# Shaping a nanobody against a bacterial TusA family protein

The target is a bacterial sulfurtransferase of the TusA family, or possibly one domain of it: MDLTNINPEQLLNTCGLTCPMPLLKTKKFLKGMKEGQILEIHGNDPGSKNDIPAWGNKNGNEFLGMSDIDDGVTRYFIKKG

The starting binder is a nanobody (VHH) of 124 residues: QVQLVESGGGLVQAGDSLRVSCAGSGFTSGIDWMGWFRQAPGKEREFVASIDDDGFEIYADSVRGRFTISRDNAESMMYLQMNSLKPEDTAVYYCAADTDDNFYHLLYLEDAYWGQGTQVTVSS

Predicted starting complex, target first:
């Protein structure tokens, strides 16, 4: 889906962290959010490109997409289920 | 008081399999996630595998396809089945865990509970 139409409620920065921390922080942060809210996650850990999308499609959450931006950073978007 | 105790380490040959275990006790709330880390002499501690309370597994690329993590929630046990072992898998293996009541404190691995480690040595 087109990421330019997403208005995330929260931003979580995991840059500088490596497995398993980006995913674990994402999971923990989402526990505190309300159903339907969107979390934007930033990270520069290569392993998270597999982990975050795979996890984000489970447990009632919806993985909306991801995109690479400058400096090796990836943005991920998850809607709380 | 929370304790994690690893067991099952030892000396094996390259290509062998080995299963290490982590026993947890003293938790007063649910265990959110458990994982395995390892540290070889002269190297930084590195991530091996983790499993959360929903059974979601992640693995370091260096062990994917060879190692399998599992968890027995009823017994507060975690296991790491290590197949096709290589000399570069030689390390002290540590288990780690954290609980649901630590909502904002999962910012750093040093805030998790850690075991004392079990030595795995793989000779060629």
């Amino acid at each position: 889906m087109d990421l330019t139409n997403i208005n995330p409620e929260q931003l979580l920065n995991t840059c500088g962290l490596t497995c398993p921390m980006p995913l674990l922080k994402t999971k923990k942060f989402l526990k505190g959010m309300k159903e339907g809210q969107i979390l934007e996650i930033h990270g520069n850990d290569p392993g998270s490109k597999n982990d975050i999308p795979a996890w984000g499609n489970k447990n009632g959450n919806e993985f909306l997409g991801m995109s690479d931006i400058d400096d090796g950073v990836t943005r991920y978007f998850i809607k709380k289920g | 008081q929370v304790q994690l105790v690893e067991s099952g380490g030892g000396l094996v040959q390259a290509g062998d399999s080995l299963r290490v275990s982590c026993a947890g006790s003293g938790f007063t709330s649910g265990i959110d996630w458990m994982g395995w880390f390892r540290q070889a002499p002269g190297k930084e501690r590195e991530f091996v595998a983790s499993i959360d309370d929903d059974g979601f597994e992640i693995y370091a690329d260096s062990v994917r396809g060879r190692f399998t993590i599992s968890r027995d929630n009823a017994e507060s046990m975690m296991y790491l089945q290590m197949n096709s072992l290589k000399p570069e898998d030689t390390a002290v293996y540590y288990c780690a865990a954290d609980t649901d009541d630590n909502f904002y404190h999962l910012l750093y691995l040093e805030d998790a509970y850690w075991g004392q480690g079990t030595q795995v040595t793989v000779s060629s």

The site centres on a helical stretch of the target that mixes greasy residues (Met21, Leu23, Leu24) with lysines (Lys25, Lys27, Lys28). Cys19 and Pro20 lie in the adjoining loop, and Asp51, Ala54, Trp55 and Lys58 border the patch.

At the start, the binder's framework residues Phe37 and Phe47 cover target Pro20. In CDR1, Trp33 rests on target Leu24 and Asp32 pairs with target Lys28. CDR2 directs Asp52 and Asp53 at target Lys27, and lays Phe56 and Ile58 against target Leu23. CDR3 touches the helix through Phe103, Leu107 and Leu109. Numbering runs sequentially along each chain and follows no antibody scheme.

However plausible they seem, all the structures and binding effects here are computed, not measured. Each variant carries mutations in the binder and is compared with the template, meaning the best design so far.

## CDR1 and CDR2 around target Lys27

What happens with Asp32→Gln, Asp53→Ser and Phe56→Arg?

Result: The variant is predicted to weaken binding greatly, and it cannot be placed reliably on the target. In the template, the two aspartates form salt bridges with target Lys28 and Lys27, while Phe56 lies against target Leu23, Ala54, Trp55 and Lys58. Removing two negative charges and adding a positive one probably suits this lysine-rich surface poorly, though no single mutation can be blamed.

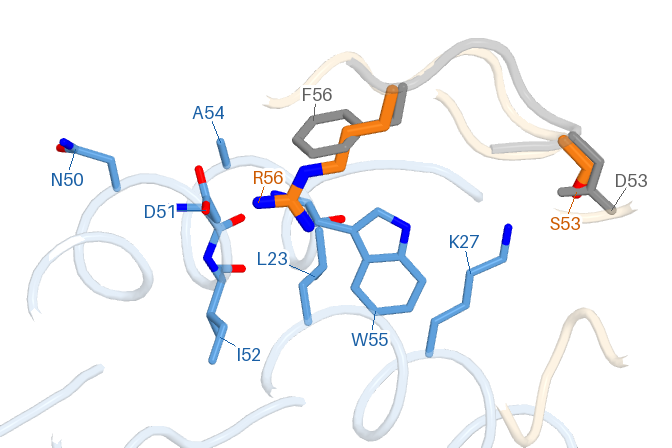
Phe56→Arg and Asp53→Ser are laid onto the earlier pose near target Leu23, Lys27 and Trp55, with old side chains gray, new ones orange and target residues blue. The close-ups each come from a single predicted structure, whose polar contacts are dashed; some don't hold up in repeat predictions, and the text doesn't count them.

How does the combination of Asp54→Leu, Phe56→Val and Leu109→Phe fare?

Result: Weaker binding is predicted. Leu54 meets target Lys58 and Asn59, where the aspartate only grazed Lys27 and Asn59, and Phe109 keeps the contact with target Met21. Val56 still reaches target Trp55 and Lys58 but falls short of Leu23 and Ala54. Losing the broad aromatic ring may outweigh the gains, which include a salt bridge from binder Asp98 to target Lys28.

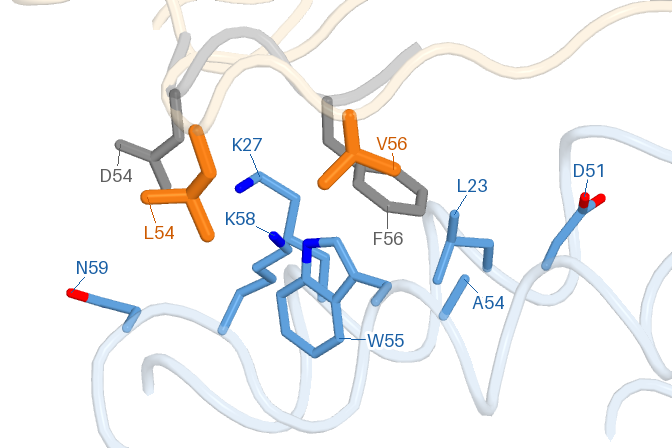
Phe56→Val and Asp54→Leu are shown with target Leu23, Ala54, Trp55, Lys58 and Asn59.

What follows from Trp33→Val, Asp53→Trp and Asp54→Thr?

Result: These mutations are predicted to weaken binding. Val33 loses the contact with target Leu24, Trp53 replaces the salt bridge to target Lys27 with nothing lasting, and Thr54 only brushes target Asn59. The binder also shifts, giving up contacts from Phe37, Ile58 and Leu109 while Leu107 gains some. With the whole pose altered, the cost is hard to assign.

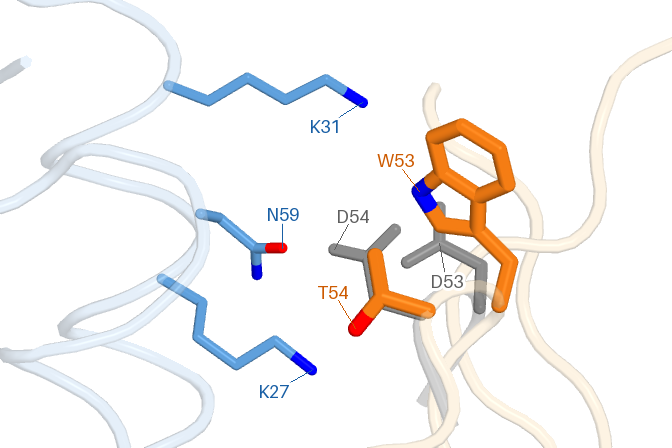
Asp54→Thr and Asp53→Trp appear beside target Lys27, Lys31 and Asn59.

## CDR3 along the helix, and neighbouring loops

What does Leu107→Pro do on its own?

Result: It is predicted to strengthen binding, and this variant becomes the template. In CDR3, the leucine packed only against target Lys25. The proline nestles against target Met21, Leu24, Lys25 and Lys28, and its backbone forms a hydrogen bond with Lys25.

The neighbours change too. Binder Asn102 gains a backbone hydrogen bond to target Lys28 and Leu106 reaches target Phe29, although Phe103 slips away from Lys28. Because proline's ring restricts the backbone, a reasonable inference is that it holds the loop in a shape that fits the helix.

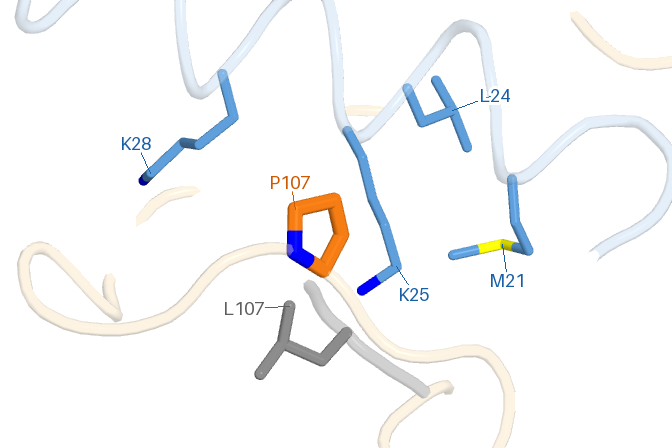
Leu107→Pro is shown among target Met21, Leu24, Lys25 and Lys28.

What is the effect of Asp53→Ala, Pro107→Val and Tyr108→Gly?

Result: Predicted binding weakens. None of the new residues keeps a stable contact with the target, so Asp53's salt bridge to target Lys27 and all of the proline's packing are gone. Binder Asn102 and Leu106 also let go of target Lys28. Binder Asp32 takes over from Asp54 in pairing with Lys27, apparently too little to compensate.

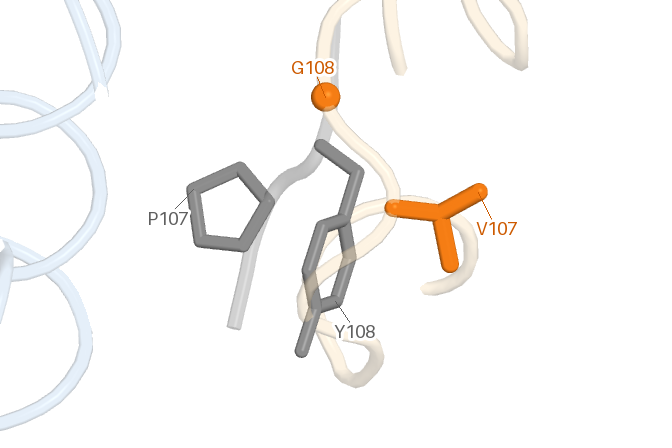
Pro107→Val and Tyr108→Gly are shown with the old binder laid onto the new pose and no target residue close enough to draw.

How do Trp33→Ala, Phe103→Asp and Pro107→Gly perform together?

Result: The trio is predicted to weaken binding. Ala33 still touches target Leu24, and position 103 only skims target Lys28 with either side chain. Gly107 retains just a faint contact with target Met21, while binder Leu106 leaves target Lys28 and Phe29 and binder Phe37 leaves target Pro20. Flexible glycine may loosen the loop, but the loss of tryptophan's bulk could also contribute.

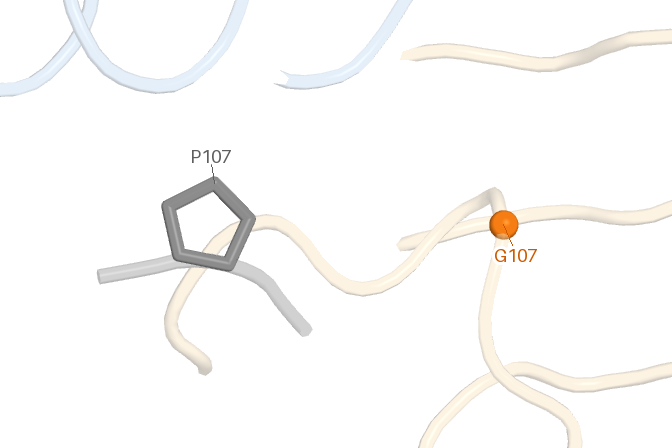
Pro107→Gly is shown with the old binder laid onto the new pose and no target residue within drawing range.

What about Tyr108→Phe alone?

Result: Predicted binding is essentially unchanged, so the template stays. Both rings sit at the edge of the interface, lightly brushing target Met21 and Lys25. The tyrosine's hydroxyl appears to add little.

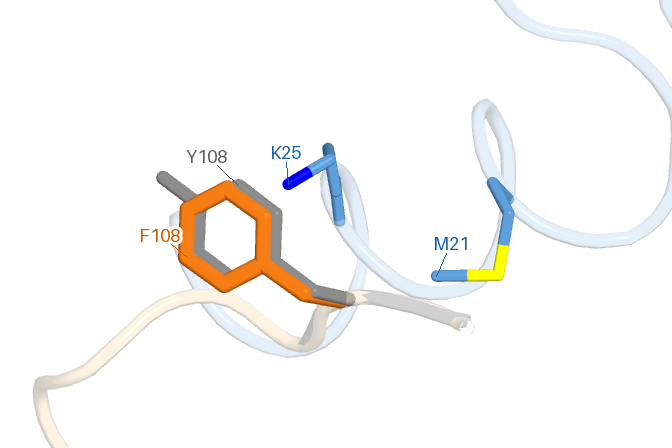
Tyr108→Phe appears next to target Met21 and Lys25.

What comes of Asp54→Leu, Ile58→Val and Leu106→Val?

Result: The prediction is for weaker binding. In this template, Asp54 pairs with target Lys27 and hydrogen-bonds to target Asn59, whereas leucine can only lean on Asn59. Val58 keeps target Asp51 but misses Leu23, and Val106 trades target Lys28 and Phe29 for Lys25. Lost polar bonds and shorter side chains plausibly both matter, despite new salt bridges from binder Asp32 to target Lys27 and Lys31.

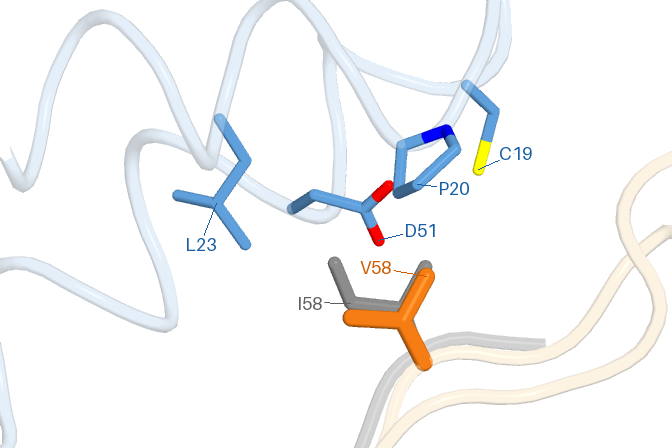
Ile58→Val is shown with target Cys19, Pro20, Leu23 and Asp51.

Does Tyr108→Ile make a difference?

Result: Binding is predicted to stay about the same, and the template is retained. Isoleucine gives up even the tyrosine's marginal contact with target Met21 and Lys25. This suggests that the position needs no aromatic ring and bears little of the interface.

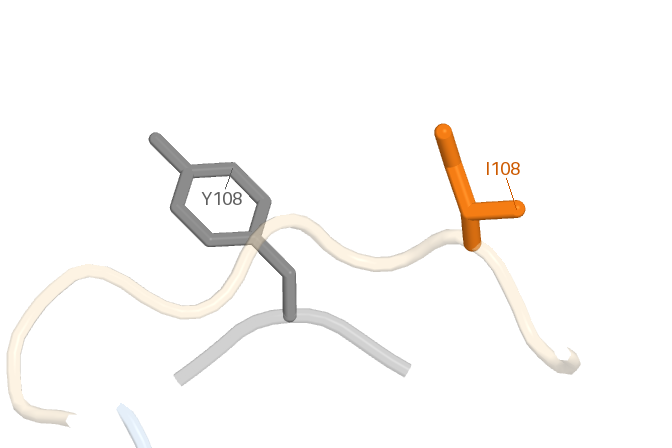
Tyr108→Ile is shown with the old binder laid onto the new pose and no target residue near enough to include.

## The surface from target Pro20 to Lys28

What happens with Ser50→Tyr, Asp52→Gly and Tyr108→Gln?

Result: The variant is predicted to strengthen binding, and all three mutations pass into the new template. Ser50 in CDR2 touched only target Pro20, while the tyrosine stretches across Pro20, Leu23 and Leu24. Gly52 gives up the salt bridge to target Lys27, and Gln108 stays peripheral.

Around them, binder Asp32 replaces Asp54 as a partner of target Lys27, Asp54 hydrogen-bonds to target Trp55, and Phe56 gains target Asp51. Binder Pro107 loses target Met21. Covering a greasy patch with a ring is an attractive explanation, perhaps with glycine making room, but no variant separates these contributions.

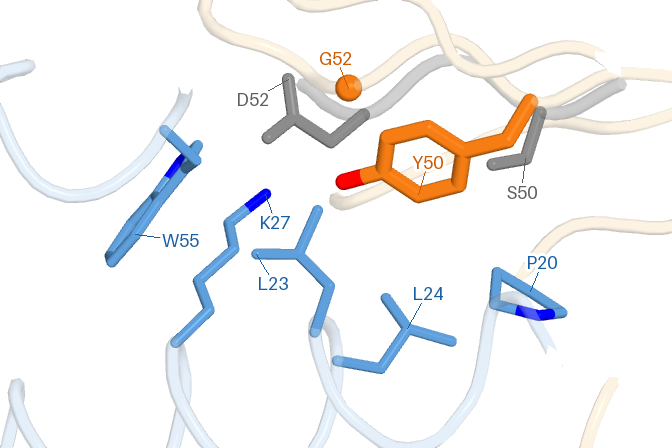
Ser50→Tyr and Asp52→Gly are shown against target Pro20, Leu23, Leu24, Lys27 and Trp55.

How does Asp32→Tyr fare alone?

Result: No appreciable change in binding is predicted, and Asp32 stays in the template. The tyrosine exchanges the salt bridge to target Lys27 for packing on Leu24, Lys27 and Lys28, plus hydrogen bonds to the target backbone at Leu24 and Lys28. Binder Asp54 resumes pairing with Lys27, while Tyr50, Phe56 and Asp100 each lose some packing. The gains and losses seem to cancel.

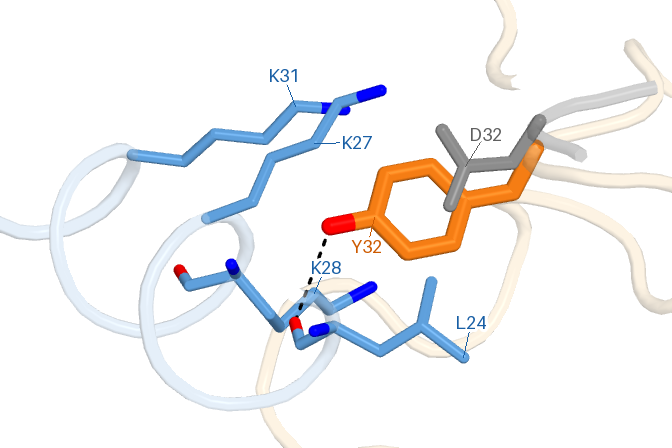
Asp32→Tyr is shown beside target Leu24, Lys27, Lys28 and Lys31.

What do Asp32→Glu, Ile58→Leu and Pro107→Gly do together?

Result: They are predicted to weaken binding. Glu32 rests on target Lys27 and moves its salt bridge to Lys28, and Leu58 keeps both target Leu23 and Asp51. Gly107, however, loses the proline's packing and backbone hydrogen bond, merely grazing target Met21 and Lys28. Binder Asp98 also replaces Asp100 in pairing with Lys28. The glycine is the likeliest cause, although it is not tested alone.

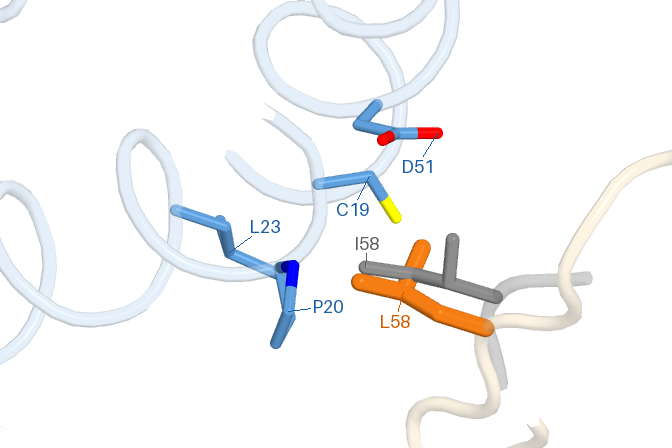
Ile58→Leu appears with target Cys19, Pro20, Leu23 and Asp51.

## The CDR3 and CDR2 flanks

What does Pro107→Arg do by itself?

Result: This single mutation is predicted to weaken binding. Arginine hardly reaches target Lys25 and makes none of the proline's close contacts. The effect spreads along CDR3, as Asp100 loses packing on target Lys31, Asn102 its hydrogen bond to target Lys28, and Leu106 its contact with target Phe29. Repulsion from the lysines may play a part, but the wider losses suggest a change in loop shape.

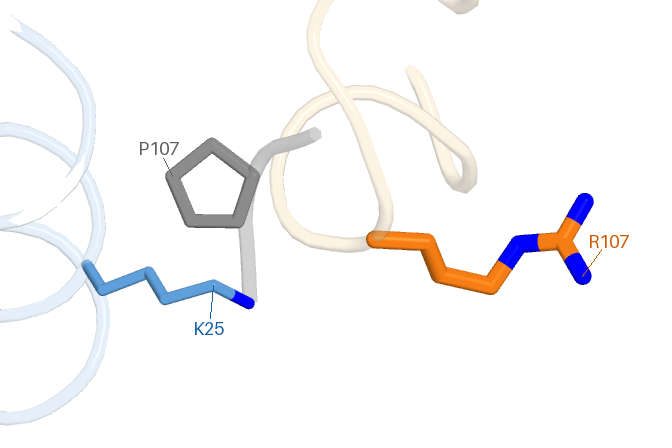
Pro107→Arg is shown near target Lys25, with the old binder laid onto the new pose.

What is the outcome of Asp54→Tyr, Asp100→Glu and Leu109→Ser?

Result: Much weaker binding is predicted, and no dependable pose emerges. In the template, Asp54 hydrogen-bonds to target Trp55 and Asn59, Asp100 forms salt bridges with target Lys28 and Lys31, and Leu109 covers target Met21. The mutations thus disturb separate anchoring points at once. Without a trustworthy structure, contacts cannot show which matters most.

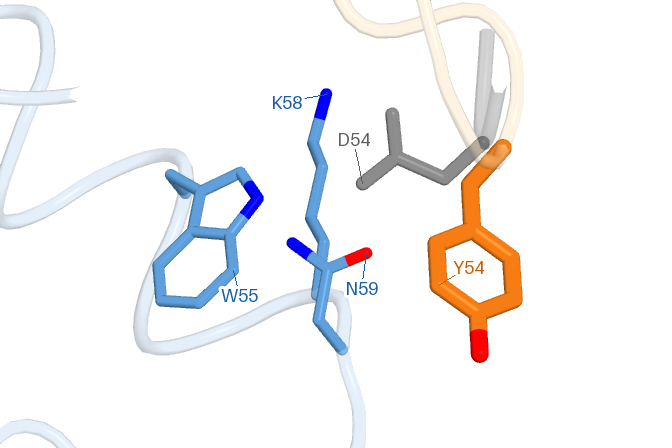
Asp54→Tyr is shown with target Trp55, Lys58 and Asn59.

How does CDR2 respond to Asp53→Leu, Asp54→Val and Ile58→Tyr?

Result: Predicted binding weakens sharply, and the binder's position is again uncertain. The hydrophobic replacements can reproduce neither Asp53's salt bridge to target Lys27 nor the hydrogen bonds of Asp54's side chain. Tyrosine may also be too large for the spot where Ile58 meets target Leu23 and Asp51. These explanations rest on the template's structure alone.

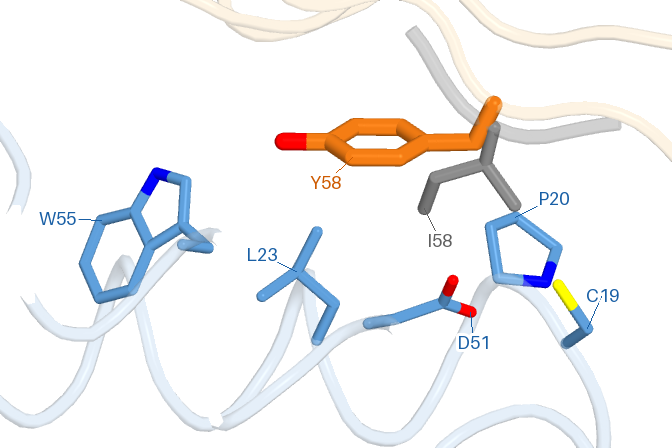
Ile58→Tyr is laid onto the earlier pose, near target Pro20, Leu23, Asp51 and Trp55.

What follows from Asp32→Gln, Asp54→Tyr and Pro107→Leu?

Result: The set is predicted to weaken binding severely. Gln32 replaces its salt bridge with hydrogen bonds to target Lys27 and Lys31. Tyr54 holds target Asn59 but leaves Trp55 and Lys58, and Leu107 makes only glancing contact with target Met21 and Lys25. Binder Asp100 also loses its salt bridge to target Lys28, and Tyr50 its packing on target Leu23. The size of the drop probably reflects losses across all three loops.

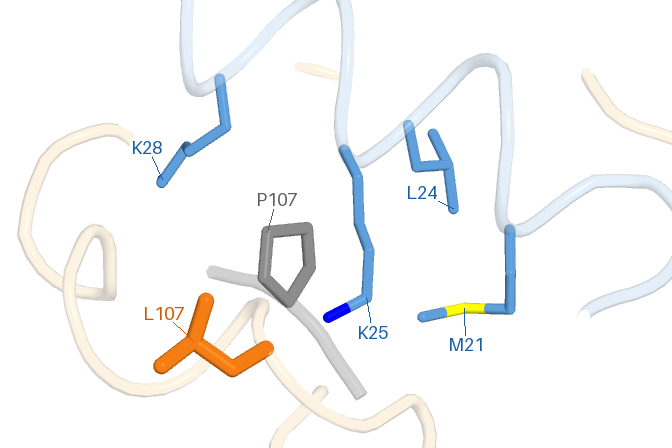
Pro107→Leu is shown with target Met21, Leu24, Lys25 and Lys28.

And Pro107→Thr alone?

Result: Threonine is predicted to weaken binding. It preserves the backbone hydrogen bond to target Lys25 but not the packing on Leu24, Lys25 and Lys28. Binder Asp100 and Asn102 also lose their polar bonds to Lys28. Since threonine is small and uncharged, the proline's advantage seems to lie in its ring and its effect on the loop.

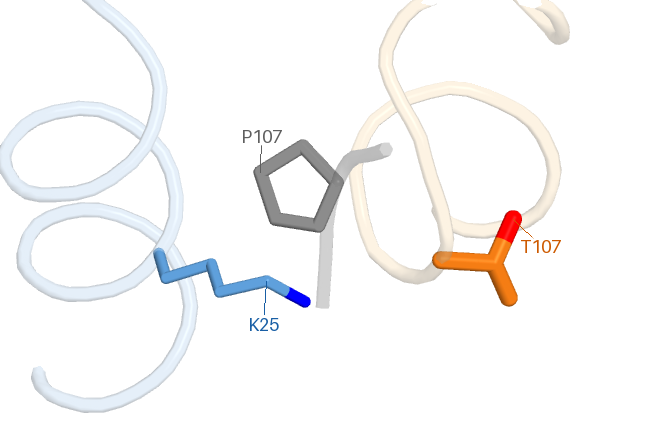
Pro107→Thr appears beside target Lys25, with the old binder laid onto the new pose.

What happens with Tyr50→Ser, Ile58→Asn and Gln108→Gly?

Result: The variant is predicted to weaken binding greatly. Ser50 abandons target Leu23 and Leu24 and scarcely meets Pro20. Asn58 gains a hydrogen bond to target Asp51 but also leaves Leu23, and Gly108 remains marginal. In CDR3, Pro107 loses packing on target Lys25 and Asp100 its salt bridge to target Lys28. Uncovering the greasy patch is a likely cause, although the mutations cannot be judged separately.

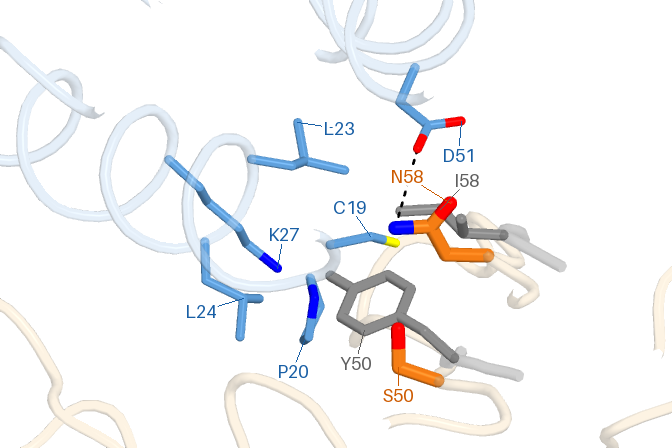
Ile58→Asn and Tyr50→Ser are shown with target Pro20, Leu23, Leu24 and Asp51.

## What this target wants from a binder

The best design carries Ser50→Tyr, Asp52→Gly, Leu107→Pro and Tyr108→Gln. It is predicted to bind far more strongly than the starting nanobody, with moderate confidence in the modelled interface.

Its sequence is: QVQLVESGGGLVQAGDSLRVSCAGSGFTSGIDWMGWFRQAPGKEREFVAYIGDDGFEIYADSVRGRFTISRDNAESMMYLQMNSLKPEDTAVYYCAADTDDNFYHLPQLEDAYWGQGTQVTVSS

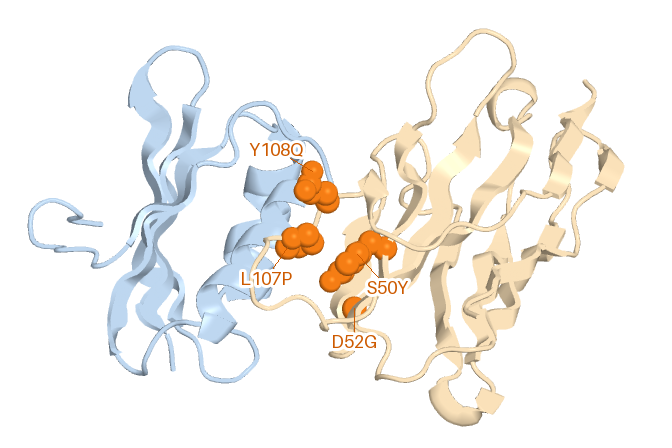
The whole final complex shows the target in pale blue and the binder in pale orange, with side chains that differ from the start as orange spheres.

The clearest preference in the predictions is for proline at binder position 107, against target Leu24, Lys25 and Lys28. Leucine, arginine and threonine each do worse in direct comparisons. Around the proline, Asn102 and Leu106 help hold CDR3 on the helix.

The predictions also favor large aromatic or hydrophobic side chains over target Pro20, Met21, Leu23 and Leu24. The binder supplies these through Trp33, Phe37, Phe47, Tyr50, Phe56, Ile58 and Leu109. At the rim, the favored design has Asp53 facing target Lys27, Asp100 facing Lys28 and Lys31, and Asp54 hydrogen-bonding to Trp55 and Asn59. Support for these choices comes from grouped mutations and modelled contacts, so each is less certain than the proline.

Not every charge appears essential, since binder position 32 accepts tyrosine and the best design has glycine at 52. Position 108 tolerates varied side chains. The predictions argue against replacing Pro107, shrinking the residues that cover the greasy patch, or stripping Asp53 and Asp54 from the edge beside the target's lysines.